# Designing a minibinder against a bacterial HIT domain-containing protein

The target is a HIT domain-containing protein from bacteria.

Target sequence: MHNHASENYQCPICLAVEGVENGETMIKQTDIFFKDEQVMAFISSKFDKNGGHPLIVPIKHYENLYDLPTEIGARIFDLARQVALAVKETTHCDGITAMQNNEPAGDQHAFHYHFHIYPRYSGDELHSSILDTRVSSPEERVVLANSLRSYLEIRDK

Starting binder sequence: MANEARQAVGTAQNQTRLYRRERDDELAREEIRDLRAFVRRMIREGDDPEDIAALREAIGELEEVLR

Predicted starting complex, target first:
């Protein structure tokens, strides 16, 4: 096990999964655009220069890639395909970067596995932009969240 | 256009496309309300006036098809 979270870690993602909105998490319930018994997708609280982006997480707490059960990983990847297509249709981005960070040295800052789907625009500088993010407002995030929710509901056929 | 603004404009344009196909008036009104709140914050933050105008134009297109 390669876990870095303390014994008393208050996971902001687990709080959001449980429906909690308090000072220990920046995630609002309106950020969530997909949720079932295994996985949840929501708009990250931090915007880079391209705006907002989805995160896909397991419902159960797994800290990192090494802890993640294969079945849950397959479910996350399947949802990631659908979310990436939804992002392309919703934002008119030029491409997608999918990535996942592990451990502090790998730039993991929340110790709950989360898979990023970043919209990309030709000539952007995503990798430097994600080092200098801002905290978005719930109103900014809900616009993208609602659009993705609508698309996923329609495409679920 | 700043990429963040391009994202918001794209979202608004996509809602117009979705409305034409799905005809969900209540969803369209909700999206208009949220997009207008986004515009108000862009103004408050001093975002580029041309970006604000582009988003307003995209919202106006959704409003027009809703009528």
């Amino acid at each position: 096990m390669h876990n870095h979270a303390s014994e008393n870690y208050q996971c902001p993602i687990c709080l959001a999964v449980e429906g909690v909105e308090n000072g220990e998490t920046m995630i609002k319930q309106t950020d969530i655009f997909f949720k079932d018994e295994q996985v949840m997708a929501f708009i990250s609280s931090k915007f880079d220069k391209n705006g907002g982006h989805p995160l896909i997480v397991p419902i159960k707490h797994y800290e990192n890639l090494y802890d993640l059960p294969t079945e849950i990983g397959a479910r996350i990847f399947d949802l990631a395909r659908q979310v990436a297509l939804a992002v392309k249709e919703t934002t008119h981005c030029d491409g997608i970067t999918a990535m996942q960070n592990n451990e502090p040295a790998g730039d993991q800052h929340a110790f709950h596995y989360h898979f990023h789907i970043y919209p990309r625009y030709s000539g952007d500088e995503l990798h430097s932009s994600i080092l200098d993010t801002r905290v978005s407002s719930p109103e900014e995030r809900v616009v993208l969240a609602n659009s993705l929710r609508s698309y996923l509901e329609i495409r679920d056929k | 256009m700043a990429n963040e603004a391009r994202q918001a404009v794209g979202t608004a344009q996509n809602q117009t496309r979705l409305y034409r196909r799905e005809r969900d008036d209540e969803l369209a009104r909700e999206e208009i309300r949220d997009l207008r709140a986004f515009v108000r914050r862009m103004i408050r933050e001093g975002d580029d006036p041309e970006d604000i105008a582009a988003l307003r134009e995209a919202i106006g297109e959704l409003e027009e098809v809703l009528r």

All structures and binding outcomes here are computer predictions, not laboratory measurements.

## The two binder helices near target residues 140 to 144

Round 1 makes the swap Phe38Asn in binder helix 2, where the phenylalanine rests against target Glu140. Predicted target engagement falls relative to the parent sequence, meaning the best design so far, which is replaced only when a variant beats it. The variant cannot be placed reliably on the target, perhaps because a small polar amide covers less surface than the ring.

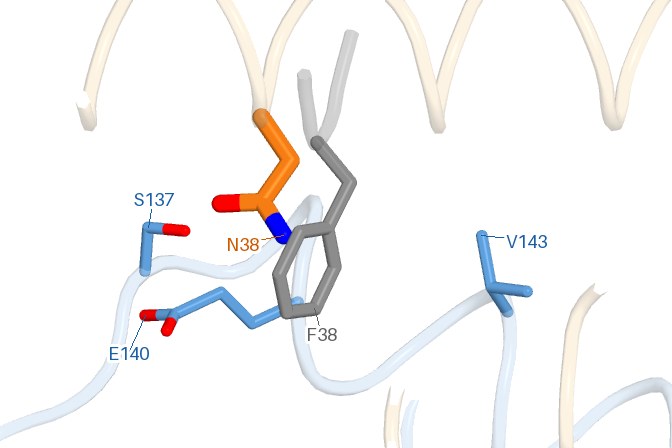
Phe38Asn, with the old side chain in gray, the new one in orange, and target Ser137, Glu140 and Val143 in blue. In every panel, a dashed line is a polar contact in that particular model; some don't hold up in repeat predictions, and the text doesn't count them.

Round 2 makes Ala8Phe in helix 1, where the alanine has no consistent contact with the target. With this swap, the binder's predicted hold tightens, and Phe8 enters the parent sequence. The ring lies against target Phe47, Glu140, Val143 and Leu144, while binder Gln7 gains contact with target Leu144 and binder Leu18 with target Ser150. Phenylalanine probably fills a largely nonpolar space that a methyl group leaves empty.

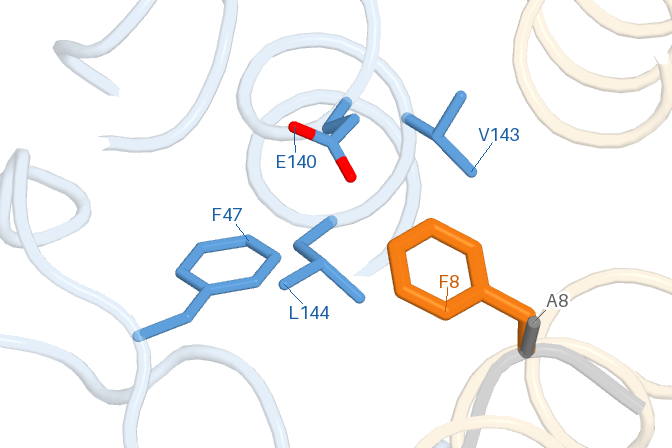
Ala8Phe among target Phe47, Glu140, Val143 and Leu144.

Round 3 makes Asp34Met in helix 2, where the aspartate leans on target Val142. The variant is predicted to underperform the parent sequence by a wide margin. No dependable binding arrangement emerges. Methionine might seem a natural partner for valine, so the old contact does not explain the loss.

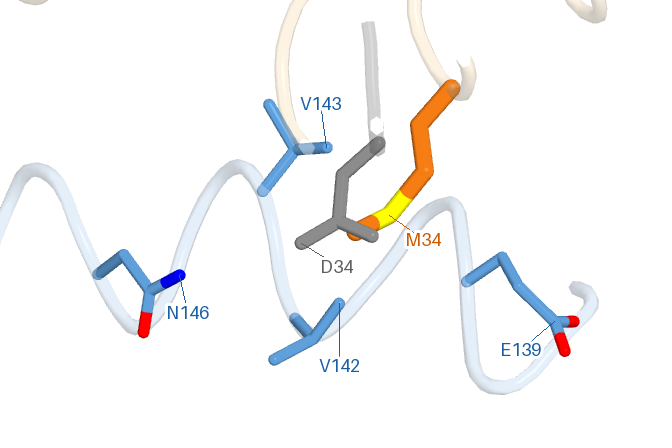
Asp34Met beside target Glu139, Val142, Val143 and Asn146.

## Helix 1 at the target loops, and the flanking contacts

Round 4 makes Arg6Tyr in helix 1. The arginine forms a salt bridge with target Asp94, hydrogen-bonds to the backbone of target His92 and lies against target Tyr121. Modelled engagement is weaker than the parent sequence's. Tyrosine touches His92 and Tyr121 but makes neither polar link, so the missing positive charge is a likely cause. Elsewhere, hydrogen bonds are both gained and lost, and binder Gln7 and Phe8 part from target Leu144.

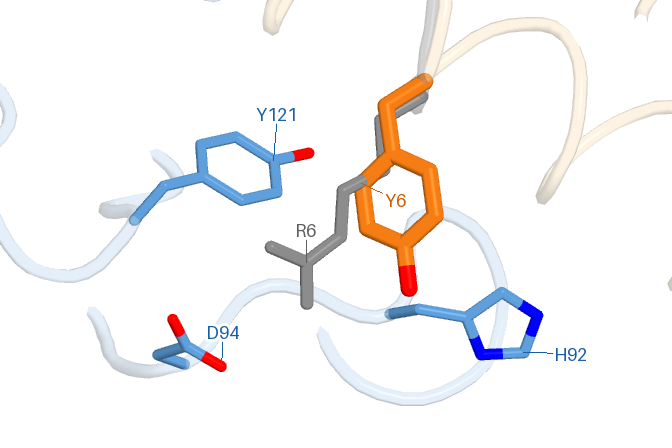
Arg6Tyr with target His92, Asp94 and Tyr121.

Round 5 makes Gln7Ser in helix 1. The glutamine touches target Gly51, Thr91 and Leu144 and hydrogen-bonds to the backbone of target Gly52. With serine, the expected hold loosens. The binder sits differently, and Ser7 finds no lasting partner. Serine is probably too short to span the gap that glutamine bridges.

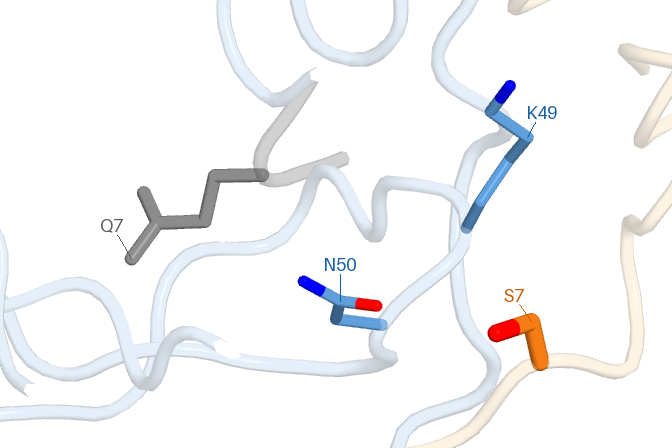
Gln7Ser near target Lys49 and Asn50, with the old binder superimposed on the new pose.

Round 6 makes Gln13Leu, replacing a helix 1 residue that hydrogen-bonds to target His92. The variant's computed standing is far below that of the parent sequence. Its position on the target is uncertain. Leucine is similar in size, but its side chain cannot form hydrogen bonds, which suggests that the polar tip matters here.

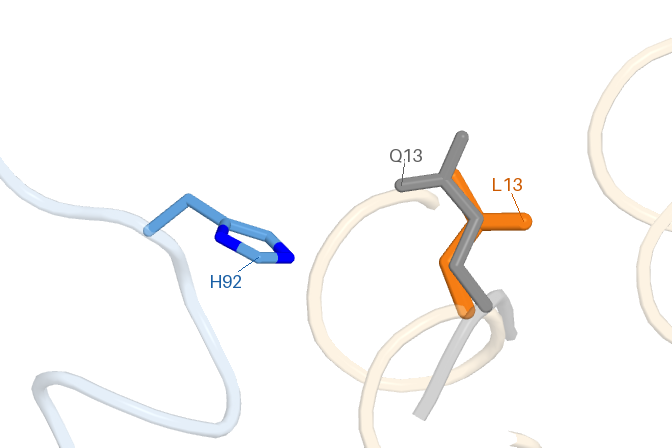
Gln13Leu beside target His92.

Round 7 makes Arg6Asn, again replacing the arginine that meets target His92, Asp94 and Tyr121. The predicted effect is reduced engagement. Asparagine touches and hydrogen-bonds to His92 but loses Asp94 and Tyr121, plausibly because it is short and neutral. Binder Glu4, Thr11 and Glu22 also lose interactions with target Lys49, Val143 and Lys157, respectively.

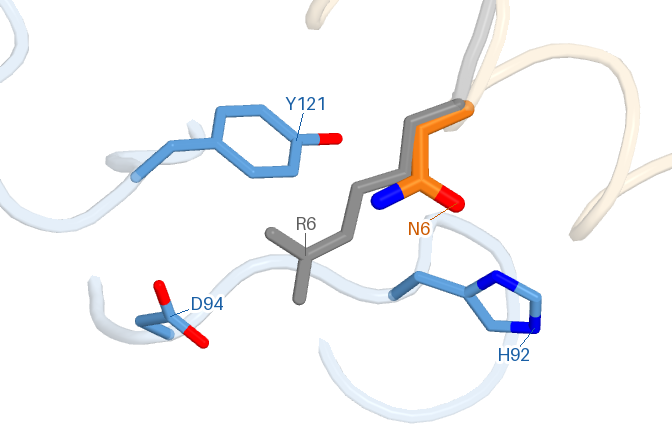
Arg6Asn with target His92, Asp94 and Tyr121.

Round 8 makes Glu30Pro in helix 2, where the glutamate only grazes target Asn146. With proline, the modelled hold loosens sharply. No convincing complex results. So faint a contact is unlikely to account for this; more probably proline, which lacks a backbone amide hydrogen, disrupts the helix.

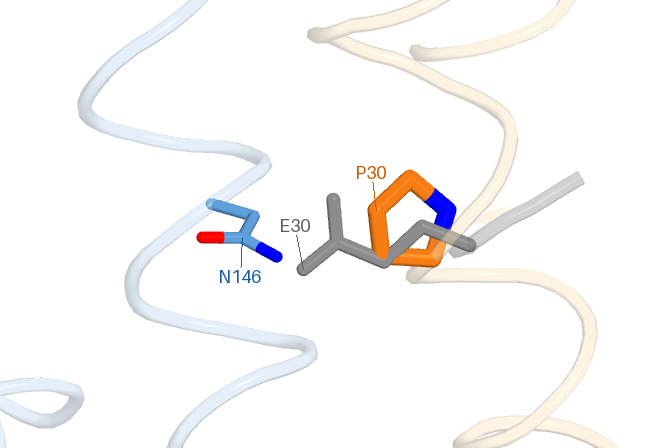
Glu30Pro beside target Asn146.

Round 9 makes Arg6Leu, putting a nonpolar side chain where arginine contacts target His92, Asp94 and Tyr121. The variant is expected to underperform the parent sequence. Its placement is too uncertain for new contacts to be assigned. Like tyrosine and asparagine, leucine offers no charge to complement Asp94, which may be their shared weakness.

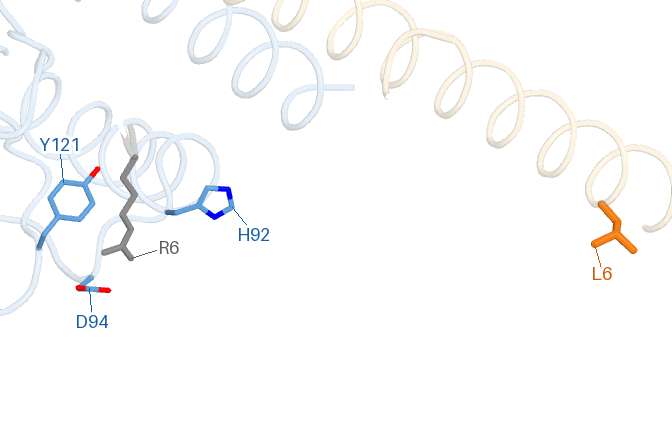
Arg6Leu superimposed on the earlier design's pose, with target His92, Asp94 and Tyr121.

Round 10 makes Leu18His farther along helix 1, where the leucine sits against target Ser150 and Ile154. Computed engagement drops relative to the parent sequence. The binder shifts to another pose, in which His18 has no persistent contact. The more polar histidine probably suits the hydrocarbon side chain of Ile154 less well.

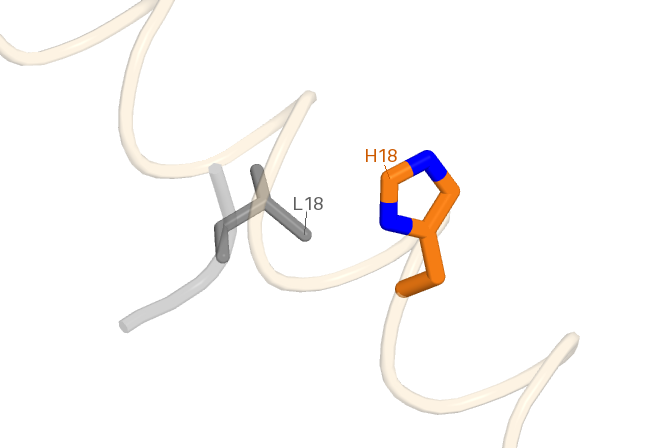
Leu18His, with the old binder superimposed on the new pose and no target residue near enough to draw.

Round 11 makes Arg41Met in helix 2. The arginine touches target Glu140 and forms a salt bridge with it, but also lies near the like charge of target Arg134. With methionine, the predicted hold loosens. The variant has no well-defined placement, suggesting that the salt bridge is worth more than any relief from repulsion.

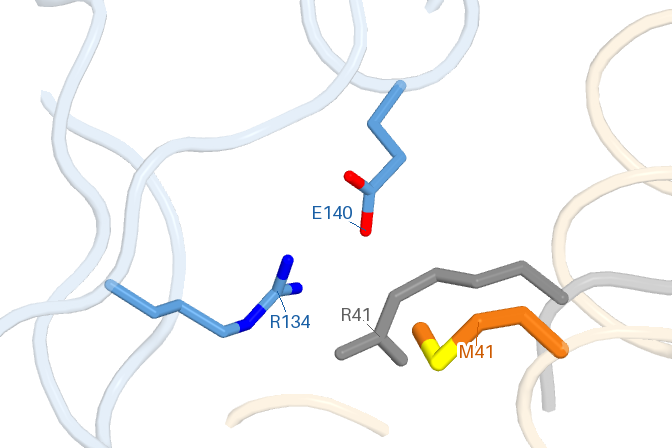
Arg41Met with target Arg134 and Glu140.

## The middle of helix 1 against target Thr90

Round 12 makes Asn14Phe in a parent sequence that still carries only Ala8Phe. The asparagine touches target Thr90 and hydrogen-bonds to target Ser147. The variant is predicted to outperform the parent sequence by a wide margin, and the swap is kept. Phe14 lies against Thr90, Ser147 and now target Tyr151, while binder Gln15 picks up a hydrogen bond to Ser147. The likely benefit is broader, aromatic packing that still leaves the serine a polar partner.

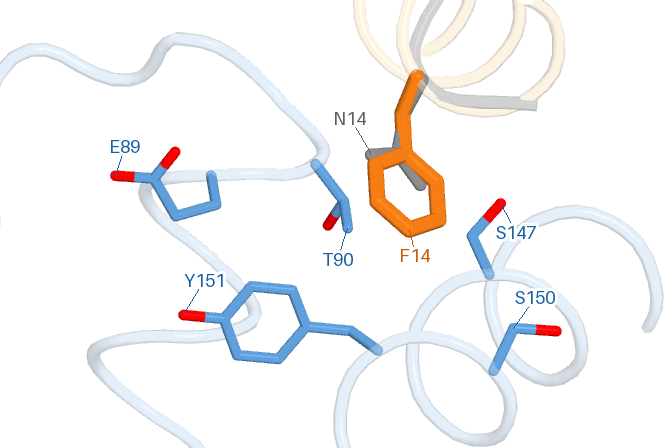
Asn14Phe among target Glu89, Thr90, Ser147, Ser150 and Tyr151.

Round 13 makes Thr11Arg. The threonine touches target Val143, and both its backbone and its side chain hydrogen-bond to the backbone of target Thr90. Predicted engagement is greatly reduced. No trustworthy pose is found, possibly because a long, charged side chain cannot fit this close, partly nonpolar site.

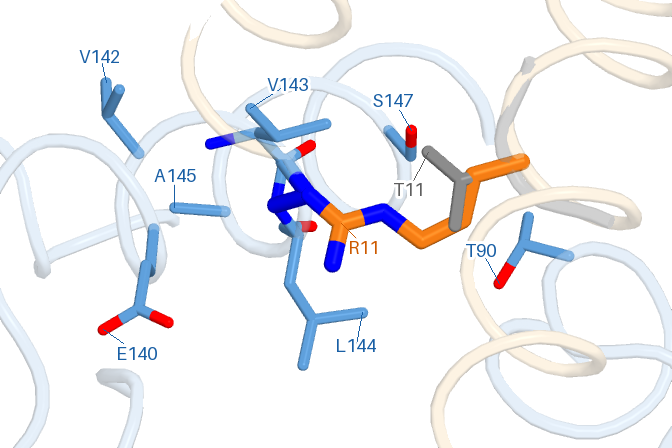
Thr11Arg with target residues including Thr90, Val143, Leu144 and Ser147.

Round 14 makes Thr11Leu, replacing the same threonine between target Thr90 and Val143. With leucine, the computed hold tightens, and the swap joins the parent sequence. Leu11 keeps the bond between backbones and nestles against target Thr90, Val143 and Leu144, although binder Gln7 and Phe8 lose touch with Leu144. Added nonpolar packing appears to outweigh the lost side-chain hydrogen bond.

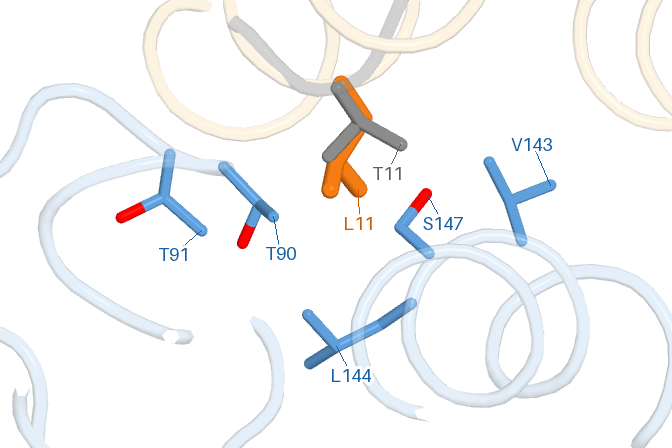
Thr11Leu among target Thr90, Thr91, Val143, Leu144 and Ser147.

## Charged positions on both binder helices

Round 15 makes Glu4Thr near the start of helix 1. The glutamate shares a backbone hydrogen bond with target Lys49, touches target Gly51 and forms a salt bridge with target Arg134, close to the like charge of target Glu140. Expected engagement is comparable to that of the parent sequence, so Glu4 stays. Threonine retains Lys49 and Gly51 and adds target Asn50, while binder Phe8 loses Glu140. Giving up an attraction and a repulsion together may roughly cancel out.

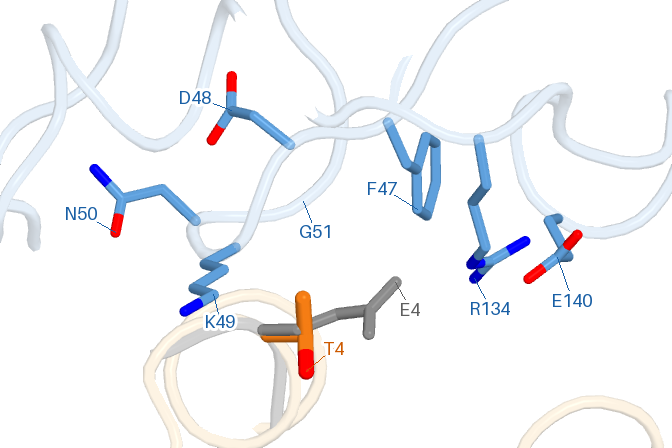
Glu4Thr with target residues including Lys49, Asn50, Gly51, Arg134 and Glu140.

Round 16 makes Arg6Lys at the position that contacts target His92, Asp94 and Tyr121. With lysine, the modelled hold is essentially unchanged, and arginine stays. Lys6 keeps only the Tyr121 contact, and binder Phe8 loses target Glu140. Since tyrosine, asparagine and leucine all fall short, a long, positive side chain may matter more than a particular salt bridge.

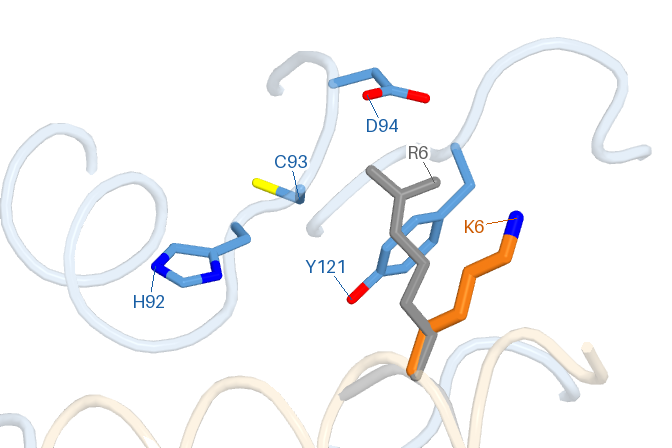
Arg6Lys with target His92, Cys93, Asp94 and Tyr121.

Round 17 makes Glu31Leu in helix 2, where the glutamate touches and hydrogen-bonds to target Asn146. The variant is predicted to roughly match the parent sequence and is not carried forward. Leucine meets target Val143 and Asn146, while binder Arg21 loses contact with target Ile154. The new packing may just offset the lost interactions.

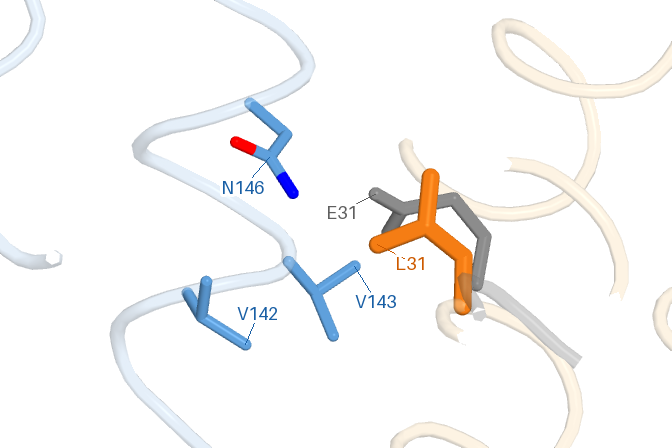
Glu31Leu beside target Val142, Val143 and Asn146.

Round 18 makes Glu31Thr, putting a short polar residue in place of the same partner of target Asn146. Predicted engagement improves relative to the parent sequence, and the swap is kept. Thr31 only brushes target Val143, binder Arg17 gains a hydrogen bond to target His92, and binder Arg21 again loses target Ile154. The local contacts do not explain the gain, and neither does charge removal alone, since leucine is also neutral.

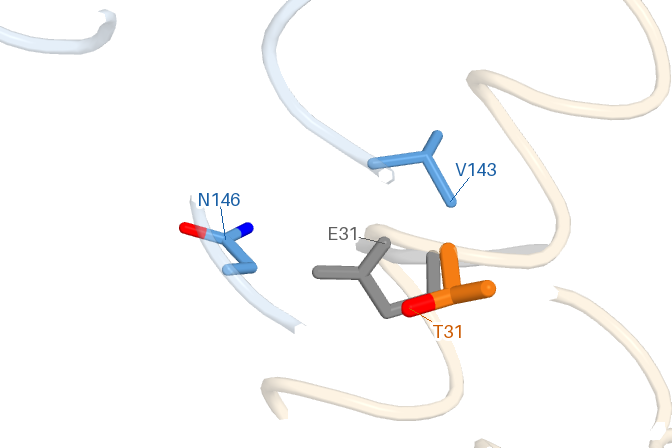
Glu31Thr beside target Val143 and Asn146.

## The whole interface

The best design carries Ala8Phe, Thr11Leu, Asn14Phe and Glu31Thr. It is predicted to bind far better than the starting design, and its interface is modelled with confidence.

Final binder sequence: MANEARQFVGLAQFQTRLYRRERDDELARETIRDLRAFVRRMIREGDDPEDIAALREAIGELEEVLR

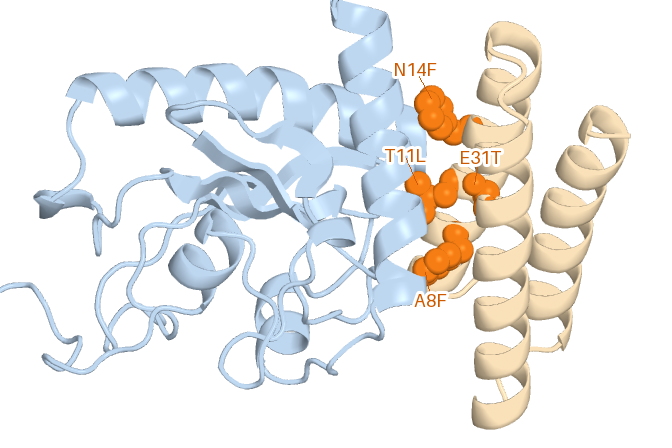
The final complex, with the target in pale blue, the binder in pale orange and the side chains that differ from the start as orange spheres.

The predictions favor a binder with a nonpolar stripe along helix 1. Phenylalanine at position 8 meets target Phe47 and Glu140, leucine at 11 meets target Thr90, Val143 and Leu144, phenylalanine at 14 reaches target Tyr151, and leucine at 18 lies on target Ser150. Beside this stripe they favor arginine or lysine at position 6, near target Asp94 and Tyr121, and glutamine at 7 and 13.

On helix 2, they favor threonine at 31, aspartate at 34 against target Val142, and phenylalanine at 38 and arginine at 41 against target Glu140. Position 4 on helix 1 is more permissive, accepting glutamate or threonine.

The predictions disfavor arginine at 11, proline at 30, a neutral residue at 6, serine at 7, and more polar replacements at 18 and 38. Nonpolar bulk is favored only in particular places: it helps at 8, 11 and 14, but the nonpolar swaps at 6, 13, 34 and 41 all weaken predicted binding.